User: The target is a DUF3240 domain-containing protein from Helicobacter.

Target sequence: MIMLDVYMRFEIKDNVIDLLLANGYDDFFFIEAKKYAAKNMLLSDEEQVSGRQNYAIIKLYLNDTAAGMLASLIKEEFKDVRVFAVECQPLAFFGM

Starting antibody Fv, with heavy and light chains each numbered sequentially: VH: QVQLVESGPGRVKPSQTLSLTCTVSGDPQMTRRYFENWIRQPAGKELEWIGRIDRKGNILYNPSLKSRVTISVDRSKNEFSLTLNSVTAADTAVYFCGRLHPQTFTFYWGQGTLVTVSS VL: AIQMTQSPSTLSASVGDRVTITCRASQDIKDDLAWYQQKPGKAPKLLIYDAFNLESGVPTRFSGSGSGTEFTLTISSLQPDDFASYYCQQQGEPITFGRGTKVEIK

All structures and outcomes here are computational predictions about the interface, not measurements.

Trial 1 combines heavy Q103A and light F52L. What do the original residues touch?

Advisor: Heavy Q103 lies against target Y25 and L62 and hydrogen-bonds to the backbone of D26, D27 and Y61, while light F52 rests on target A92 and F93. With both replaced, the modelled interface deteriorates sharply, and no reliable pose emerges. Alanine cannot make glutamine's side-chain hydrogen bonds, a plausible cause, though the smaller leucine may contribute.

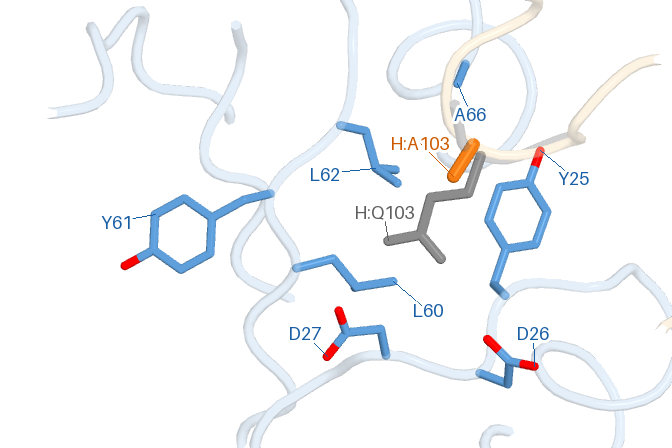
Heavy Q103A near target Y25, D26, D27 and Y61, with the old side chain gray, the new one orange and target residues blue. These views use one predicted model apiece and draw its polar contacts as dashes; the text counts only contacts that most of the models share.

User: Trial 2 tries heavy P102F and light N53K. The proline sits against target G24 and Y25, and the asparagine grazes target M1. What happens?

Advisor: The modelled interface deteriorates badly, leaving the antibody's placement uncertain. Phenylalanine may be too bulky here, or the loop may need proline's rigidity, but the lysine's part cannot be separated.

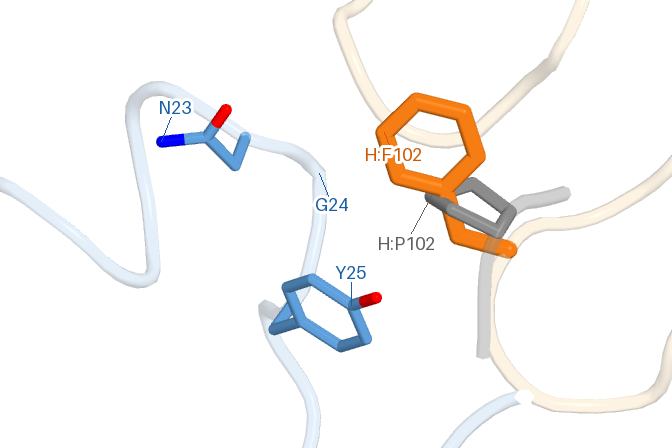
Heavy P102F beside target N23, G24 and Y25.

User: Trial 3 makes heavy R33I and F35H in CDR-H1, where the arginine contacts target G24 and the phenylalanine target M69.

Advisor: The result is a severe deterioration of the modelled interface, without a trustworthy pose. Histidine is probably a poorer partner for a nonpolar methionine, and branched isoleucine may fit awkwardly near the target backbone.

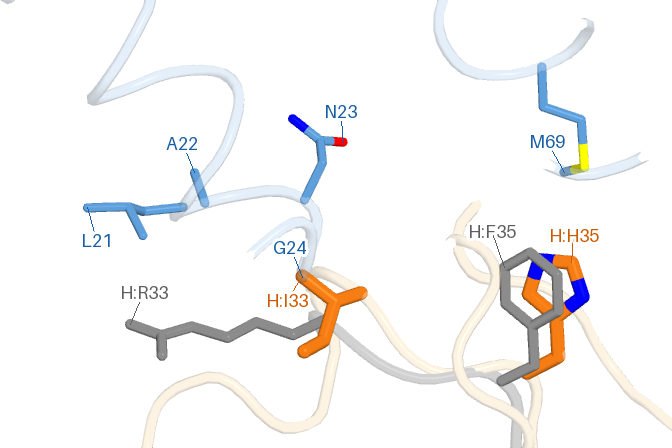
Heavy R33I and F35H laid onto the earlier design's pose, near target G24 and M69.

User: And heavy R33S with F35W in trial 4, at those same contacts with target G24 and M69?

Advisor: The modelled interface improves, making this the current lead. The serine hydrogen-bonds to target L21's backbone and touches N23, while the tryptophan keeps the M69 contact. Heavy R32 also gains a salt bridge to target D26. A small polar residue and a broad aromatic ring seem to suit these sites, though neither earns the credit alone.

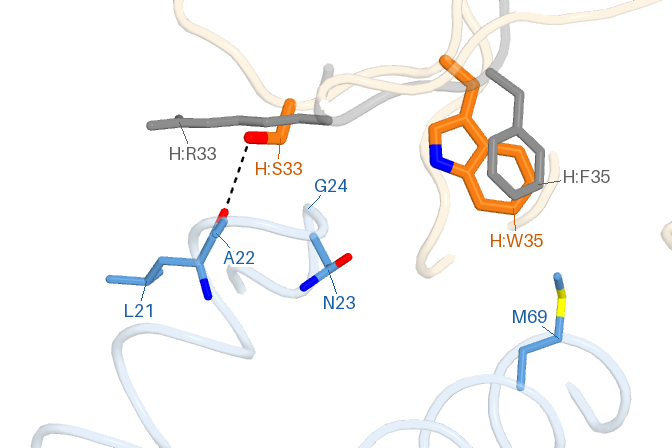
Heavy R33S and F35W with target L21, N23, G24 and M69.

User: Trial 5 adds heavy T104Y and light D31E. The threonine only brushes target N63, and the aspartate hydrogen-bonds to target M1's backbone, near the like-charged D64.

Advisor: Both substitutions join the current lead, because the modelled interface improves. The tyrosine lies against target D27 and hydrogen-bonds to it. The glutamate loses the M1 bond in this model and stays near D64, so the tyrosine's longer reach is the likelier explanation.

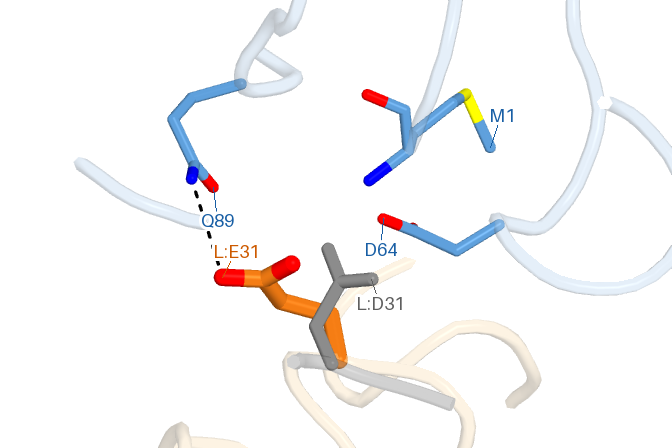
Light D31E near target M1, D64 and Q89.

User: What about heavy P102W and F105W in trial 6? The proline touches target G24, and the phenylalanine covers target N63, T65, A66 and M69.

Advisor: The modelled interface deteriorates greatly. Heavy W105 keeps those partners, and heavy W102 contacts target G24, Y25 and L62. However, heavy H101 and Q103 lose their hydrogen bonds to target D26, suggesting that the added bulk displaces CDR-H3.

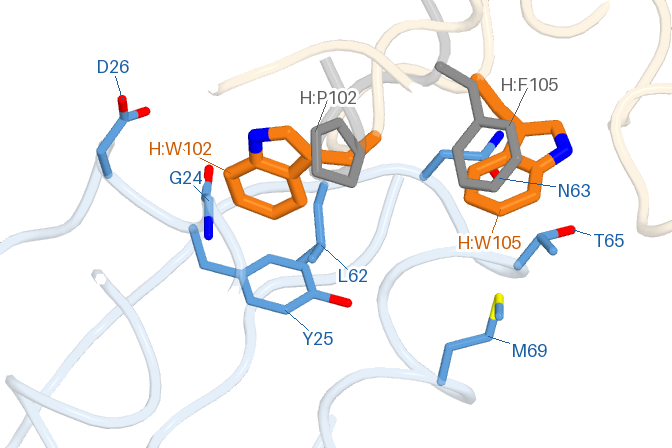
Heavy P102W and F105W among target G24, Y25, L62, T65 and M69.

User: Trial 7 pairs heavy H101W with light G92D. The histidine hydrogen-bonds to target D26, and the glycine scarcely reaches target T65.

Advisor: This pair improves the modelled interface and is carried into the current lead. Tryptophan preserves the D26 bond, aspartate adds one to T65's hydroxyl, and heavy Y34 now touches target G24 and bonds to D26. Light E31 also no longer sits near the like-charged target D64. Any of these could help.

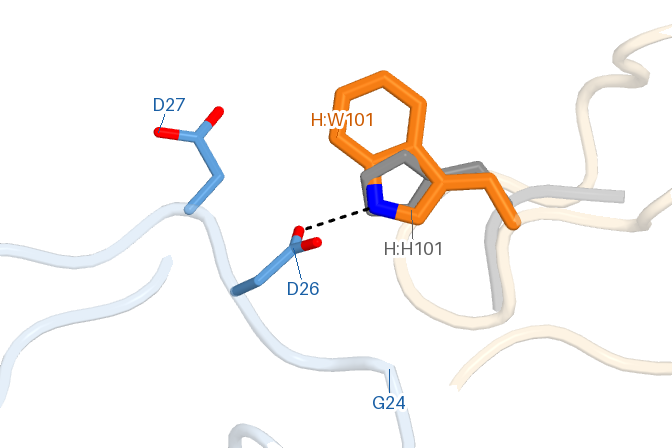
Heavy H101W beside target G24, D26 and D27.

User: Trial 8 makes heavy Y34F and Q103K. The tyrosine engages target G24 and D26, and the glutamine bonds to the backbone of target D26, D27 and Y61.

Advisor: The modelled interface deteriorates steeply, and no dependable pose remains. Phenylalanine lacks tyrosine's hydroxyl, and lysine cannot both donate and accept hydrogen bonds as glutamine does. Either loss could matter.

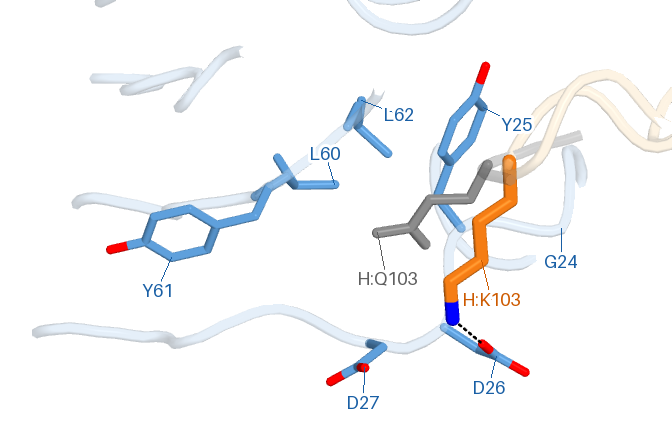
Heavy Q103K near target Y25, D26, D27 and Y61.

User: In trial 9, heavy R32M replaces a glancing contact with target A22, and light D50W changes a residue resting on target M1. How does that fare?

Advisor: The modelled interface deteriorates. Methionine finds no steady partner, while tryptophan spreads over target M1, Y61 and L62 and bonds to N63. Heavy Q103 loses target L62, and heavy K56 its salt bridge to target E76, so the new ring may compete with existing contacts.

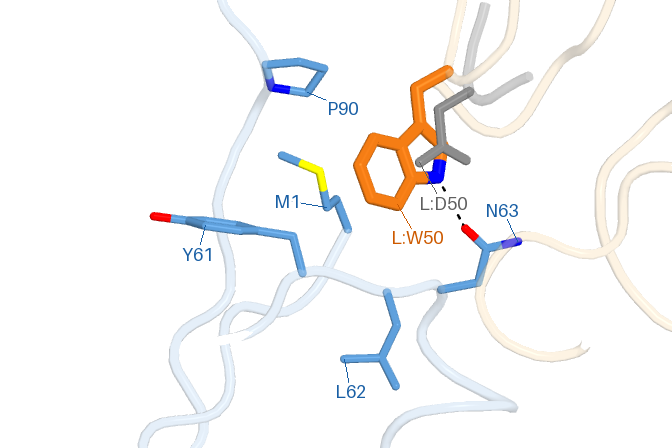
Light D50W with target M1, Y61, L62 and N63.

User: Trial 10 tests heavy S33T and P102L. In the current lead, the serine touches target A22 and pairs backbones with G24, and the proline contacts target G24 and Y25.

Advisor: There is a large deterioration in the modelled interface. Threonine bonds to A22's backbone and leucine reaches target Y25 and M69, but both lose G24. That close approach to glycine may require compact residues.

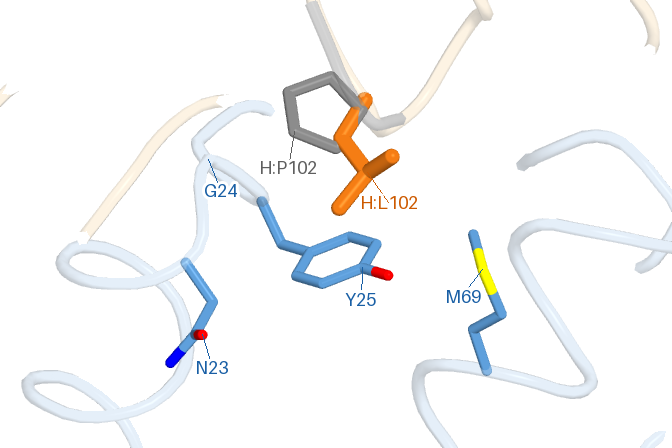
Heavy P102L near target G24, Y25 and M69.

User: Trial 11 combines heavy F105Y, at the patch of target N63, T65, A66 and M69, with light D92S, at the hydrogen bond to T65.

Advisor: Here the modelled interface deteriorates. Tyrosine gives up N63, and serine touches T65 without bonding to it. Light D32 also ends up near target D64, so charge repulsion may compound these losses.

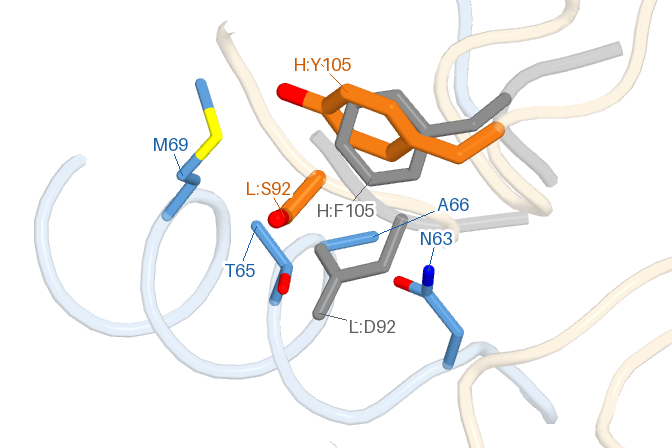
Heavy F105Y and light D92S beside target N63, T65, A66 and M69.

User: What do heavy K56Y and P102I do in trial 12? The lysine forms a salt bridge with target E76, and the proline lies on target G24 and Y25.

Advisor: They make the modelled interface deteriorate heavily. Tyrosine trades the salt bridge for a hydrogen bond to target N23, and isoleucine keeps only Y25. Heavy F105 slips off target A66 and M69, hinting that CDR-H3 shifts without its proline.

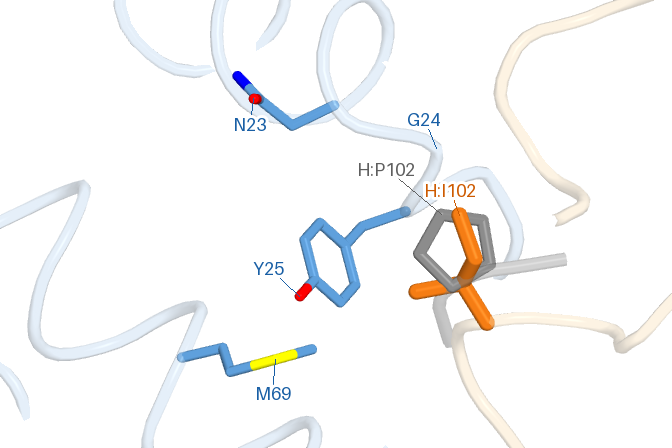
Heavy P102I near target G24, Y25 and M69.

User: Trial 13 uses heavy K56V and Q103H, changing the partner of target E76 and the residue bonded to the backbone of target D26, D27 and Y61.

Advisor: The modelled interface deteriorates by a wide margin. Valine touches target A22 but forms no salt bridge. Histidine keeps the D27 bond and loses those to D26 and Y61, while heavy Y34 disengages. The ring probably cannot reproduce glutamine's geometry, though the lost charge may also count.

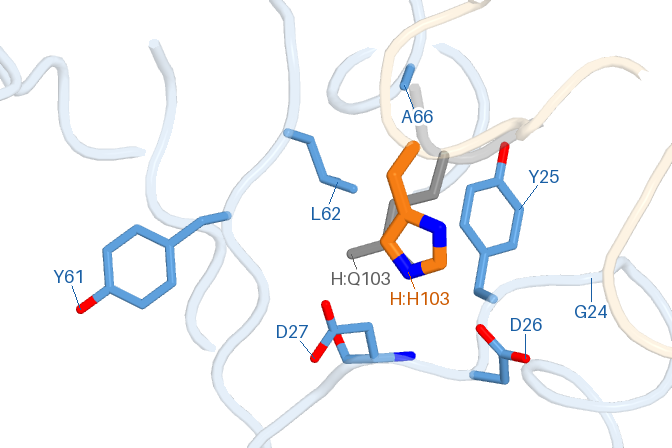
Heavy Q103H among target Y25, D26, D27 and Y61.

User: Trial 14 makes heavy F105E and light E31I. The phenylalanine covers target N63, T65, A66 and M69, and the glutamate, in the current lead, bonds to target M1's backbone.

Advisor: No convincing pose is found, and the modelled interface deteriorates drastically. Burying a charge against alanine and methionine is probably costly, and isoleucine's side chain cannot hydrogen-bond.

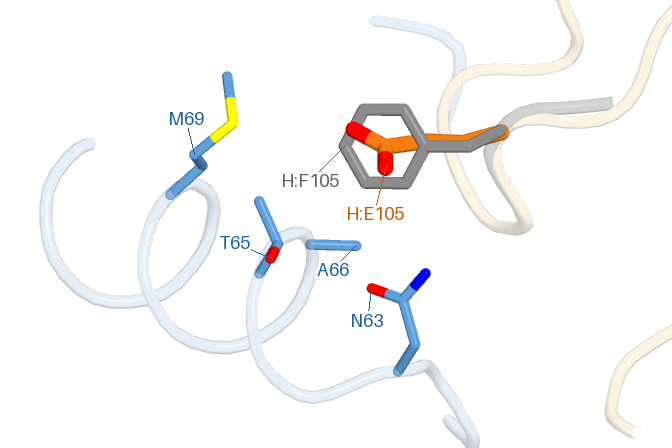
Heavy F105E facing target N63, T65, A66 and M69.

User: Trial 15 puts heavy F105Y on that same patch, with light K30R, where lysine forms salt bridges to target D64 and E87.

Advisor: A sharp deterioration of the modelled interface follows. Tyrosine again loses target N63, and arginine holds D64 but not E87. Both designs with heavy F105Y fall behind, so its hydroxyl may be unwelcome, although it is never tested alone.

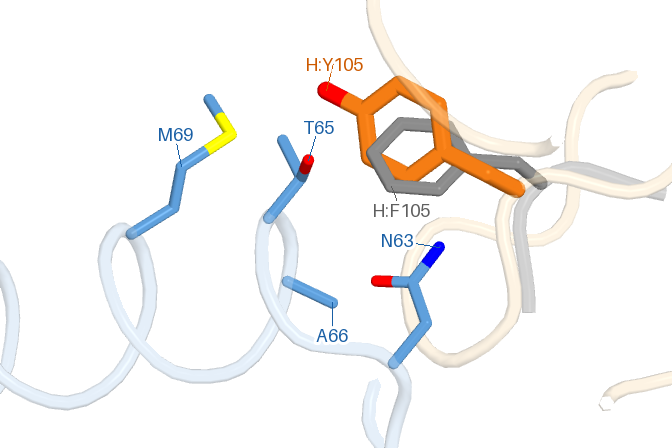
Heavy F105Y beside target N63, T65, A66 and M69.

User: How about heavy Q103V and light D92T in trial 16? The glutamine bonds to the backbone of target D26, D27 and Y61, and the aspartate to target T65.

Advisor: The modelled interface deteriorates severely, with no credible placement. Valine is short and nonpolar, so it presumably leaves those backbone groups without a partner. The threonine's share is unknown.

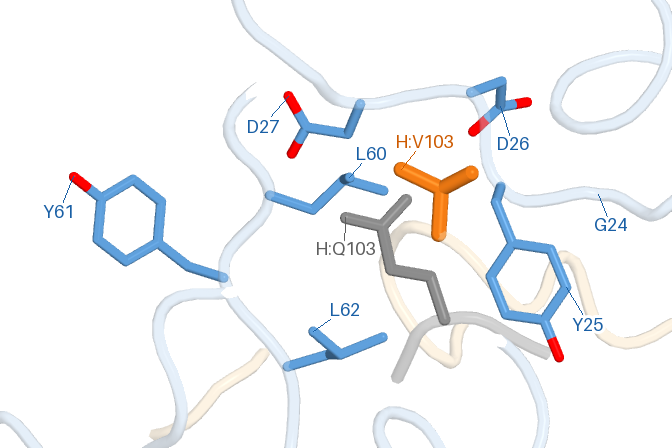
Heavy Q103V laid onto the earlier design's pose, near target D26, D27 and Y61.

User: Trial 17 tries heavy W101N and F105L. The tryptophan bonds to target D26, and the phenylalanine spans target N63, T65, A66 and M69.

Advisor: With these smaller residues, the modelled interface deteriorates greatly. Asparagine makes no lasting contact, leucine keeps only N63 and T65, and heavy Y34 loses target G24 and D26. Both positions may need a ring's reach.

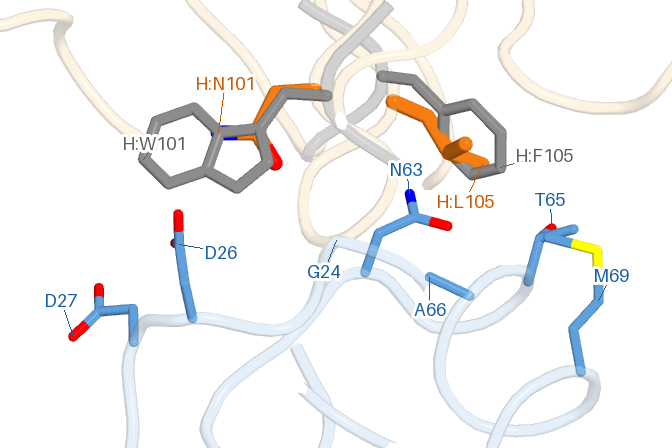
Heavy W101N and F105L near target D26, T65, A66 and M69.

User: Trial 18 joins heavy P102L and light D50W, whose original residues touch target G24 and Y25, and target M1, respectively.

Advisor: The modelled interface deteriorates far below the current lead. Leucine swaps G24 for target M69, tryptophan covers target M1, Y61 and L62, and heavy Y34 loses its contacts. As in trial 10, losing the proline seems to disturb the fit around G24, though the tryptophan may contribute.

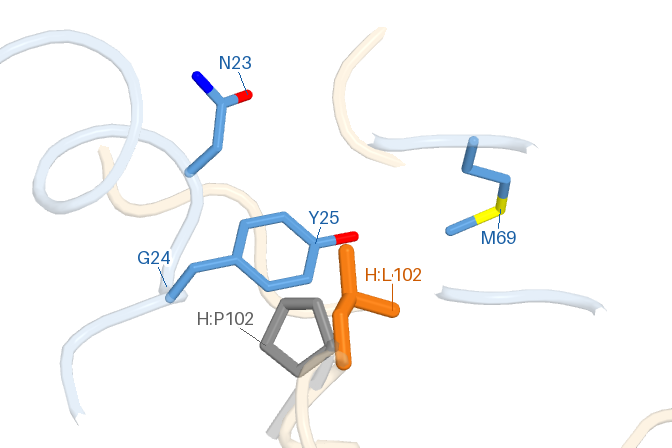
Heavy P102L beside target G24, Y25 and M69.

User: Which design is best overall?

Advisor: The one from trial 7, carrying heavy R33S, F35W, H101W and T104Y with light D31E and G92D. Its modelled interface is confidently predicted and greatly improved over the start.

Final sequence: VH: QVQLVESGPGRVKPSQTLSLTCTVSGDPQMTRSYWENWIRQPAGKELEWIGRIDRKGNILYNPSLKSRVTISVDRSKNEFSLTLNSVTAADTAVYFCGRLWPQYFTFYWGQGTLVTVSS VL: AIQMTQSPSTLSASVGDRVTITCRASQDIKEDLAWYQQKPGKAPKLLIYDAFNLESGVPTRFSGSGSGTEFTLTISSLQPDDFASYYCQQQDEPITFGRGTKVEIK

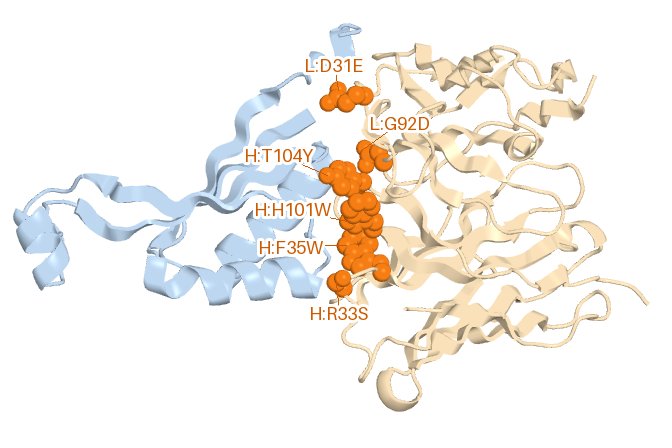
The whole final complex, with the target pale blue, the binder pale orange and side chains that differ from the start as orange spheres.

User: What does this target want from a binder?

Advisor: Substitutions come in pairs, so individual preferences are inferences. The predictions favor a CDR-H3 with compact, rigid heavy P102 against target G24 and Y25, the amide of heavy Q103 bonding to the target backbone, and nonpolar, aromatic heavy F105 over target A66 and M69. Every design altering one of these fares worse.

Around that core, they favor small heavy S33 near target G24, aromatic heavy W35 on target M69, and hydrogen-bonding rings at heavy Y34, W101 and Y104 for target D26 and D27. Lysines at heavy K56 and light K30 complement target E76, D64 and E87, and light D92 accepts a hydrogen bond from target T65.

The predictions disfavor extra bulk at heavy P102 or light D50, a charge or hydroxyl at heavy F105, and new contacts gained at the expense of the hydrogen bonds around target D26.